A helical minibinder against a bacterial cyclase

The starting design was an 89-residue minibinder that laid its second and third helices against a largely helical face of a bacterial cyclase.

Target sequence: MYRIIVTAEVEDAKKWEKGFRTHGDLFRDQTITALHFTVTKQNEACLYIECDDADTYFKLMDSDATAKAMKFDGVKRETVKIYQLDKVFDL

Starting binder sequence: SNKEEVEELEKEVKALEEDPEMDEILLYAMKFMVFILKDLVEEGPSEEVIKLGRQPYRTAKRLMKKNGLDYVEPLIEKLLEILEKIVSN

In silico complex, binder last:
């Protein structure tokens, strides 16, 4: 299991969330098993993702198909940042 | 032609904007399918793009049923049918 943070700017928070909520099957194909997110009044989206196969996730995130989906949803693709969380602090 | 069929489907989906009971996410899902179909007609078949076009189908059907909008079911099915037709060419 892998843990990933994604941040991006979007053109319109309400439109983006509507599109985002139609993509459940796309997220399943990306091997996502848990997804928590927020989008701010400043049109900033932040996602916490758990997935089973990080290589599949990154391959699909780089795909032309994902770029088309991001464009339709109003994601500013150049602002997308992806962080794979690979370190643990044991409490 | 596939182009003409997609243009007719686009008009049908746009006309749904006039239904005051229409669910915004359901309508968005159908518009996304039209967007992908237009891309496939213009750029040619691509398996990954066709797969992308299928993605909102289950959400569209669920929201249709949840909101009592079963009258749009033929349109959702036509969108999927032409998407699969493009694959077979």
């Amino acid at each position: 299991m892998y843990r990933i943070i994604v941040t991006a700017e979007v053109e319109d928070a309400k439109k983006w969330e509507k599109g985002f909520r139609t993509h459940g099957d796309l997220f399943r194909d990306q091997t996502i098993t848990a997804l928590h997110f927020t989008v701010t009044k400043q049109n900033e989206a932040c996602l916490y993702i758990e997935c089973d196969d990080a290589d599949t996730y990154f391959k699909l995130m780089d795909s032309d198909a994902t770029a088309k989906a991001m464009k339709f949803d109003g994601v500013k693709r150049e602002t997308v940042k992806i962080y794979q969380l690979d370190k643990v602090f044991d409490l | 032609s596939n182009k003409e069929e997609v243009e007719e489907l686009e008009k049908e989906v746009k006309a749904l904007e006039e239904d005051p009971e229409m669910d915004e996410i359901l309508l968005y899902a159908m518009k996304f399918m039209v967007f992908i179909l237009k891309d496939l007609v213009e750029e040619g078949p691509s398996e990954e793009v066709i797969k992308l076009g299928r993605q909102p189908y289950r959400t569209a059907k669920r929201l249709m049923k949840k909101n009592g909008l079963d009258y749009v079911e033929p349109l959702i099915e036509k969108l999927l049918e032409i998407l699969e037709k493009i694959v077979s060419n």

On the binder's second helix, Y28, F32 and F35 gathered around the target's F72, while E24 and D39 formed salt bridges with target K18 and K68. On the third, L52 rested against target L26, A65 and A69, and K51 and R58 paired with target D29 and D25. All structures and effects described here were computed, with each outcome reflecting a prediction of the interface and none a measurement.

Following F35->S/K51->S/Q55->N, the binder was predicted to bind about as strongly as before. S35 still touched target F72 but left K68, which binder I36 and E43 now engaged. S51 gave up the salt bridge to target D29, and N55 lay against target D25 and L26. The gains may have offset the losses, and the starting design remained the running best.

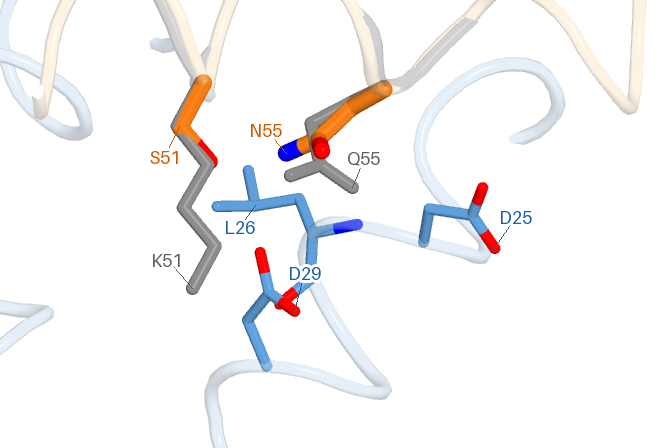
Q55->N and K51->S near target D25, L26 and D29, with old side chains in gray, new ones in orange and target residues in blue. Only one of the repeated predictions is pictured each time, with dashes for its possible hydrogen bonds; the text follows the consensus of the predictions, so the two can differ.

As for Y28->K, the binder was predicted to hold the target more loosely. The tyrosine had covered target K15, K18, G19 and F72 and hydrogen-bonded to D73 and the F72 backbone. Lysine reached target T22 but lost K15 and the hydrogen bonds. A flexible cation probably made a poor substitute for a broad ring beside the target's own lysines.

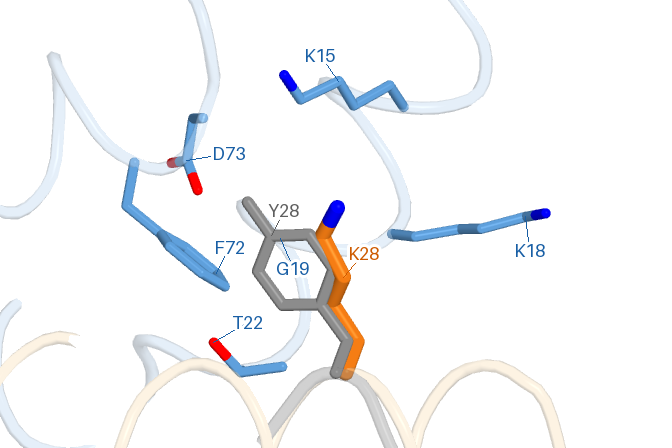
Y28->K with target K15, K18, G19, T22, F72 and D73.

In the Y28->L/D39->E variant, predicted recognition of the target was poorer. L28 retained only target K18 and F72, while E39 kept the salt bridge to target K68 and added another to K71. The shrunken footprint at position 28 was the likelier cause, although the mutations were not separated.

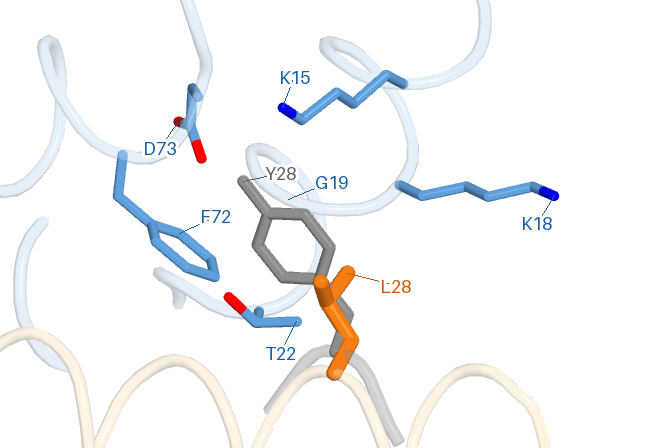
Y28->L with target K15, K18, G19, T22, F72 and D73.

Against the target, the P56->Q/L80->M variant was predicted to perform far better than the running best, and it took that place. Proline had scarcely reached target T22, whereas glutamine hydrogen-bonded to it, and binder T59 gained a bond to the T22 backbone. Binder F32 also picked up target K68, though L52 and Q55 lost some packing. Removing a proline may have steadied the third helix as well. Position 80 made no lasting target contact, but a contribution from methionine could not be excluded.

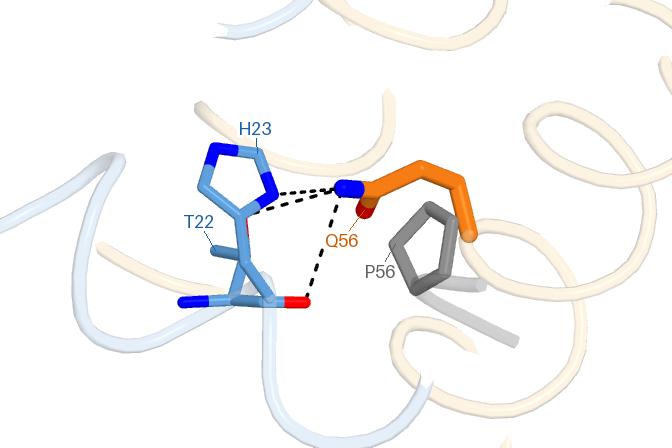
P56->Q with target T22 and H23.

I25->L/Y28->H/V49->A was likely, by prediction, to be highly detrimental to binding relative to the running best. L25 settled against target R21, and A49 still touched target K68. H28 kept the hydrogen bond to target D73 but lost K15 and the bond to the F72 backbone. Binder Q56 also let go of target T22, suggesting a disturbance beyond the mutated sites.

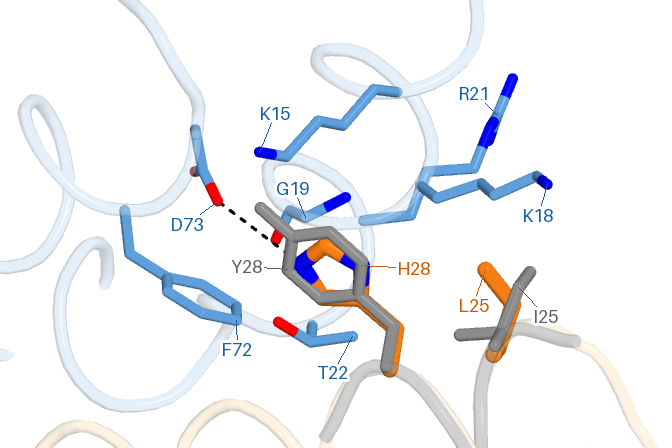
Y28->H and I25->L with target K15, K18, G19, R21, T22, F72 and D73.

Following Q56->R/K78->R/I82->A, the binder was predicted to bind much more weakly. R56 hydrogen-bonded to target H23 and the T22 backbone, while binder F32 lost target K68. Positions 78 and 82 made no steady target contact. The contacts did not explain so large a decline; arginine may have been too bulky, or the alanine may have weakened the binder's fold.

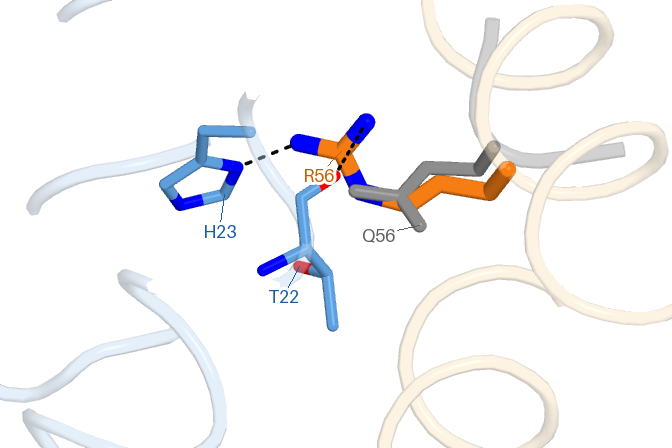
Q56->R with target T22 and H23.

With A29->L/F35->M/K51->M, the modelled hold on the target was much looser. L29 pressed on target T22, M35 kept F72 but lost K68, and M51 abandoned D29. Binder E48 and T59 lost their hydrogen bonds to the target backbone. Since serines at 35 and 51 had been tolerated earlier, crowding by the leucine was a plausible cause.

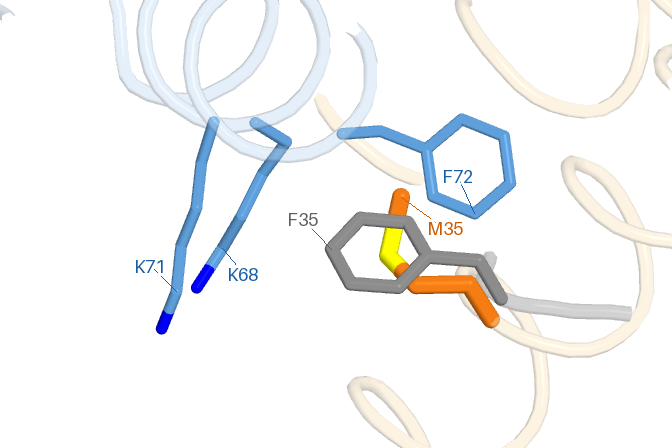
F35->M with target K68, K71 and F72.

In the F32->Y variant, computed recognition of the target was poorer. The ring still lay against target H23, A69 and F72, and its hydroxyl allowed a hydrogen bond to the A69 backbone, but contact with K68 disappeared. Burying a polar group here probably cost more than the new bond repaid.

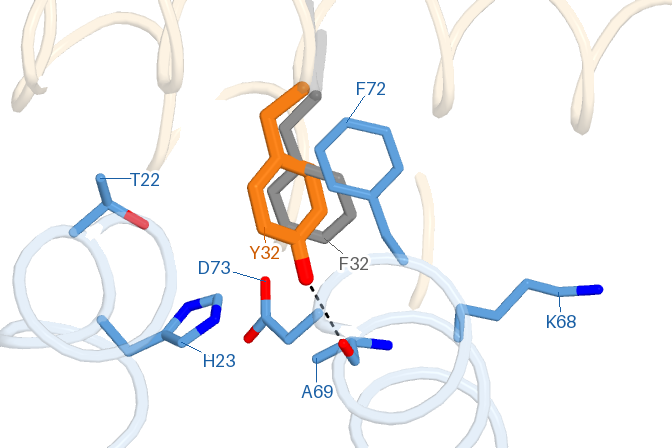
F32->Y with target T22, H23, K68, A69, F72 and D73.

Against the target, the F32->I/F35->E/V49->R variant was predicted to perform far worse than the running best. I32 and E35 each touched only target F72, giving up the wider reach of the rings. R49 formed a salt bridge with target D64 but brought its positive charge close to K68. Lost aromatic packing and charge repulsion could both have contributed.

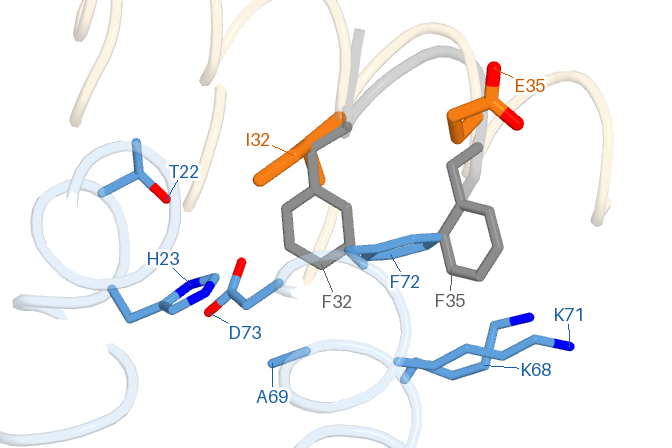
F32->I and F35->E with target T22, H23, K68, A69, K71, F72 and D73.

L52->V/Q56->Y was expected to be strongly detrimental to binding relative to the running best. V52 preserved the contact with target A65. Y56 lay on target T22 and hydrogen-bonded to H23 instead, while binder F32 lost H23 and T59 lost T22 altogether. The large ring appeared to displace its neighbors.

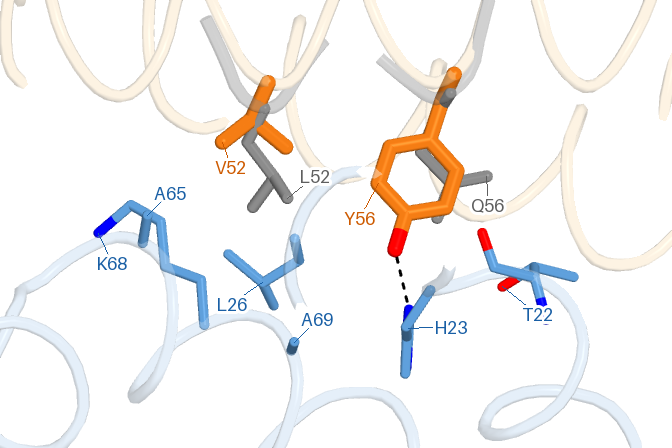
Q56->Y and L52->V with target T22, H23, L26, A65, K68 and A69.

Following F35->E/Q55->K, predicted binding was weaker. K55 replaced glutamine's hydrogen bond to target D29 with a salt bridge, but binder K51 lost its own, so the pairing merely changed hands. E35 and binder F32 both lost target K68, and a carboxylate was probably an unsuitable neighbor for target F72.

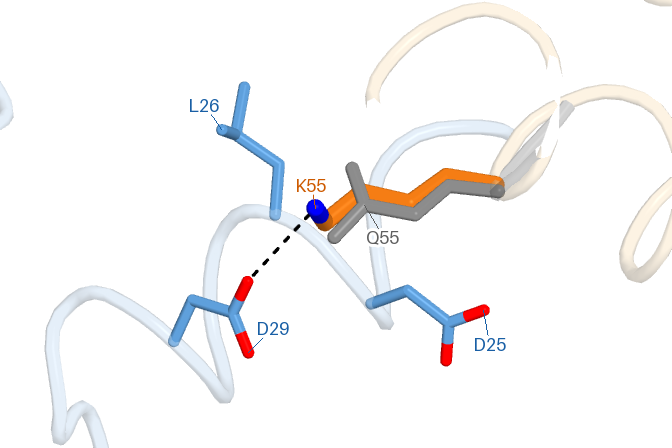
Q55->K with target D25, L26 and D29.

For F35->E/K51->Q/L52->M, the prediction was a looser hold on the target. M52 extended from target A65 to A69, but Q51 made no lasting contact in place of the D29 salt bridge. Positions 32 and 35 again lost target K68. The recurrence cast suspicion on E35, though it was never tested alone.

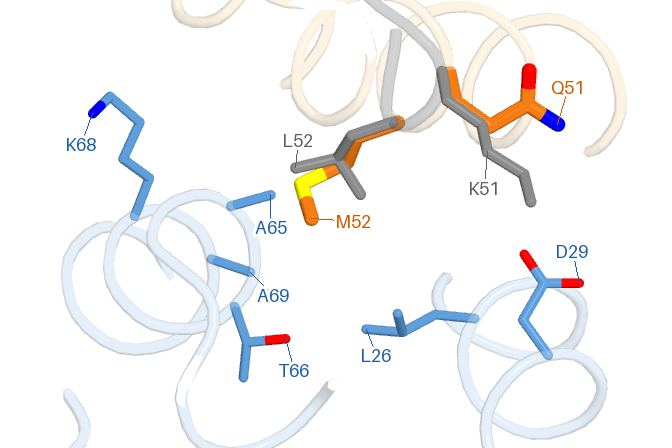
L52->M and K51->Q with target L26, D29, A65, T66, K68 and A69.

In the K3->E/P45->V/V49->I variant, predicted recognition of the target was better, and this candidate became the running best. Valine at 49 had leaned on target K68, whereas isoleucine lay against D64 and A65. Binder E43 gained a salt bridge to K68, while E48 lost its bond to the A65 backbone. Positions 3 and 45 had no steady target contact, but the loop change at 45 could have helped reposition nearby residues, so the credit could not be assigned.

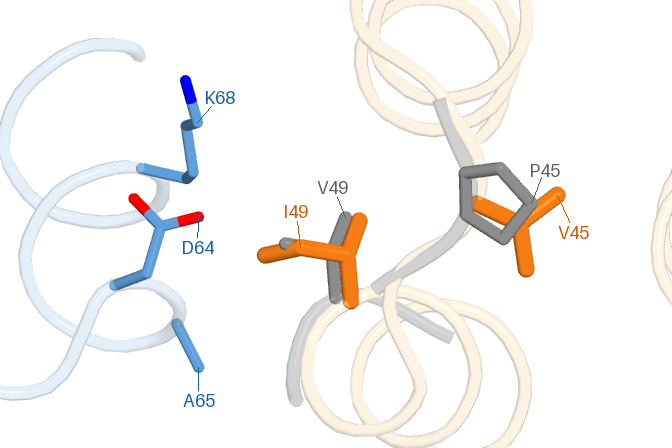
V49->I and P45->V with target D64, A65 and K68.

Against the target, the F32->L/E48->Y/R62->Q variant was computed to perform worse than the running best. L32 kept only target F72, suggesting that an aliphatic side chain could not span the site as phenylalanine had. Y48 moved to target L60 and S63, escaping the like charge of D64 but surrendering the hydrogen bond to its backbone. Position 62 stayed clear of the target.

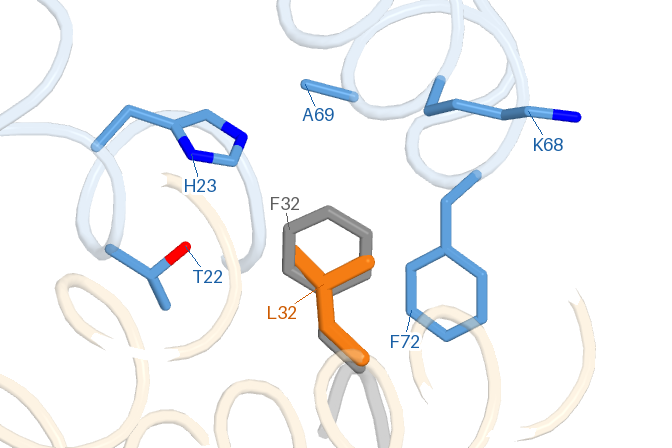
F32->L with target T22, H23, K68, A69 and F72.

K31->M was predicted to be beneficial for binding relative to the running best, and it was carried forward. Both side chains touched target F72, but methionine offered an uncharged surface that probably suited the ring better. Binder F35 gained target K71, and E48 bonded to S63 and the A65 backbone. The gain came despite the loss of binder E43's salt bridge and of Y28's hydrogen bonds, which suggested that the tyrosine mattered chiefly for its packing.

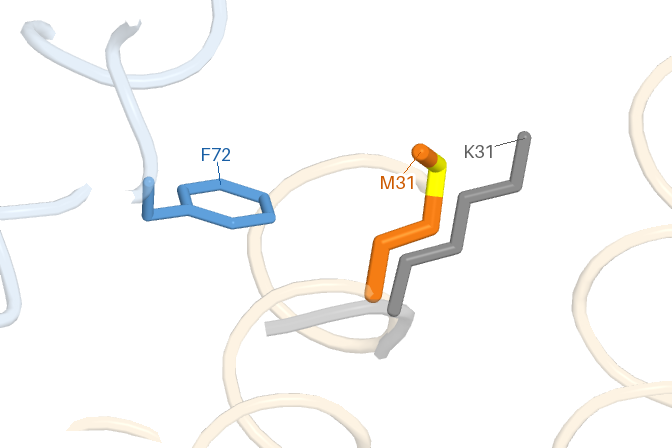
K31->M with target F72.

Following M31->L/F32->I/E48->D, the binder was predicted to bind more weakly. L31 maintained contact with target F72, but I32 again lost H23, K68 and A69. The shorter D48 forfeited the hydrogen bonds to target S63, D64 and A65 while staying near the negative charge of D64. Either loss could have accounted for the decline.

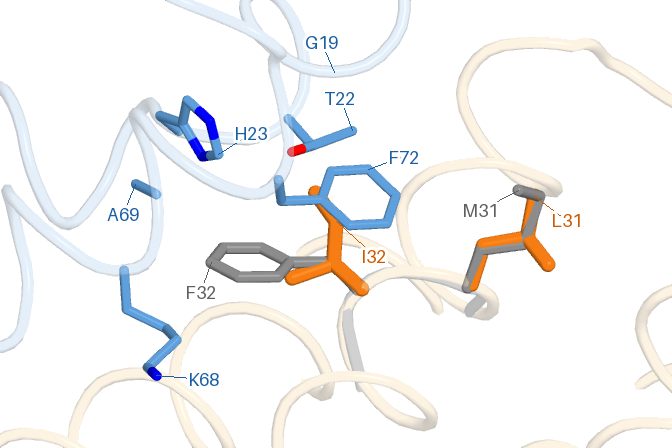
F32->I and M31->L with target G19, T22, H23, K68, A69 and F72.

As for F32->Y/Q56->M, the binder was predicted to hold the target far more loosely. Y32 again traded target K68 for a bond to the A69 backbone. M56 touched target T22 without hydrogen-bonding to it, and binder E48 lost S63. The decline exceeded that from tyrosine alone in an earlier background, consistent with a role for glutamine's polar tip.

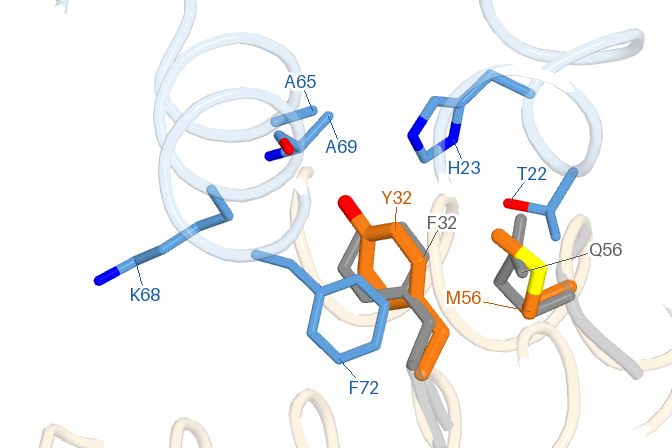
F32->Y and Q56->M with target T22, H23, A65, K68, A69 and F72.

The best design overall carried K3->E/K31->M/P45->V/V49->I/P56->Q/L80->M. It was predicted to bind far better than the starting design, and its interface was modelled with confidence.

Final binder sequence: SNEEEVEELEKEVKALEEDPEMDEILLYAMMFMVFILKDLVEEGVSEEIIKLGRQQYRTAKRLMKKNGLDYVEPLIEKLMEILEKIVSN

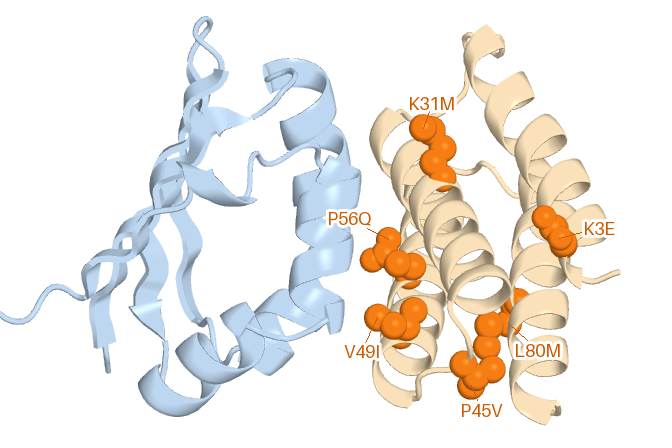
The whole final complex, with the target in pale blue, the binder in pale orange and the side chains that differ from the start as orange spheres.

The predictions favored a binder that surrounded target F72 with aromatic and nonpolar side chains. Phenylalanine at 32 spanned target H23, K68, A69 and F72, tyrosine at 28 covered the neighboring K15, K18 and G19, and methionine at 31 outperformed lysine. Position 35 retained phenylalanine, although serine was tolerated in one combination. On the third helix, the favored residues were glutamine at 56, bonding to target T22, isoleucine at 49 beside D64, and glutamate at 48, long enough to reach S63 and the adjoining backbone. Binder E24, D39, K51 and R58 complemented the charges of target K18, K68, D29 and D25, though their individual worth was not established.

The predictions disfavored lysine at 28 and tyrosine at 32, each tested alone. They also went against combinations containing leucine or histidine at 28, aliphatic residues at 32, glutamate at 35, or arginine, tyrosine or methionine at 56. An added hydrogen bond or salt bridge often failed to help when the packing around target F72 and K68 was lost with it.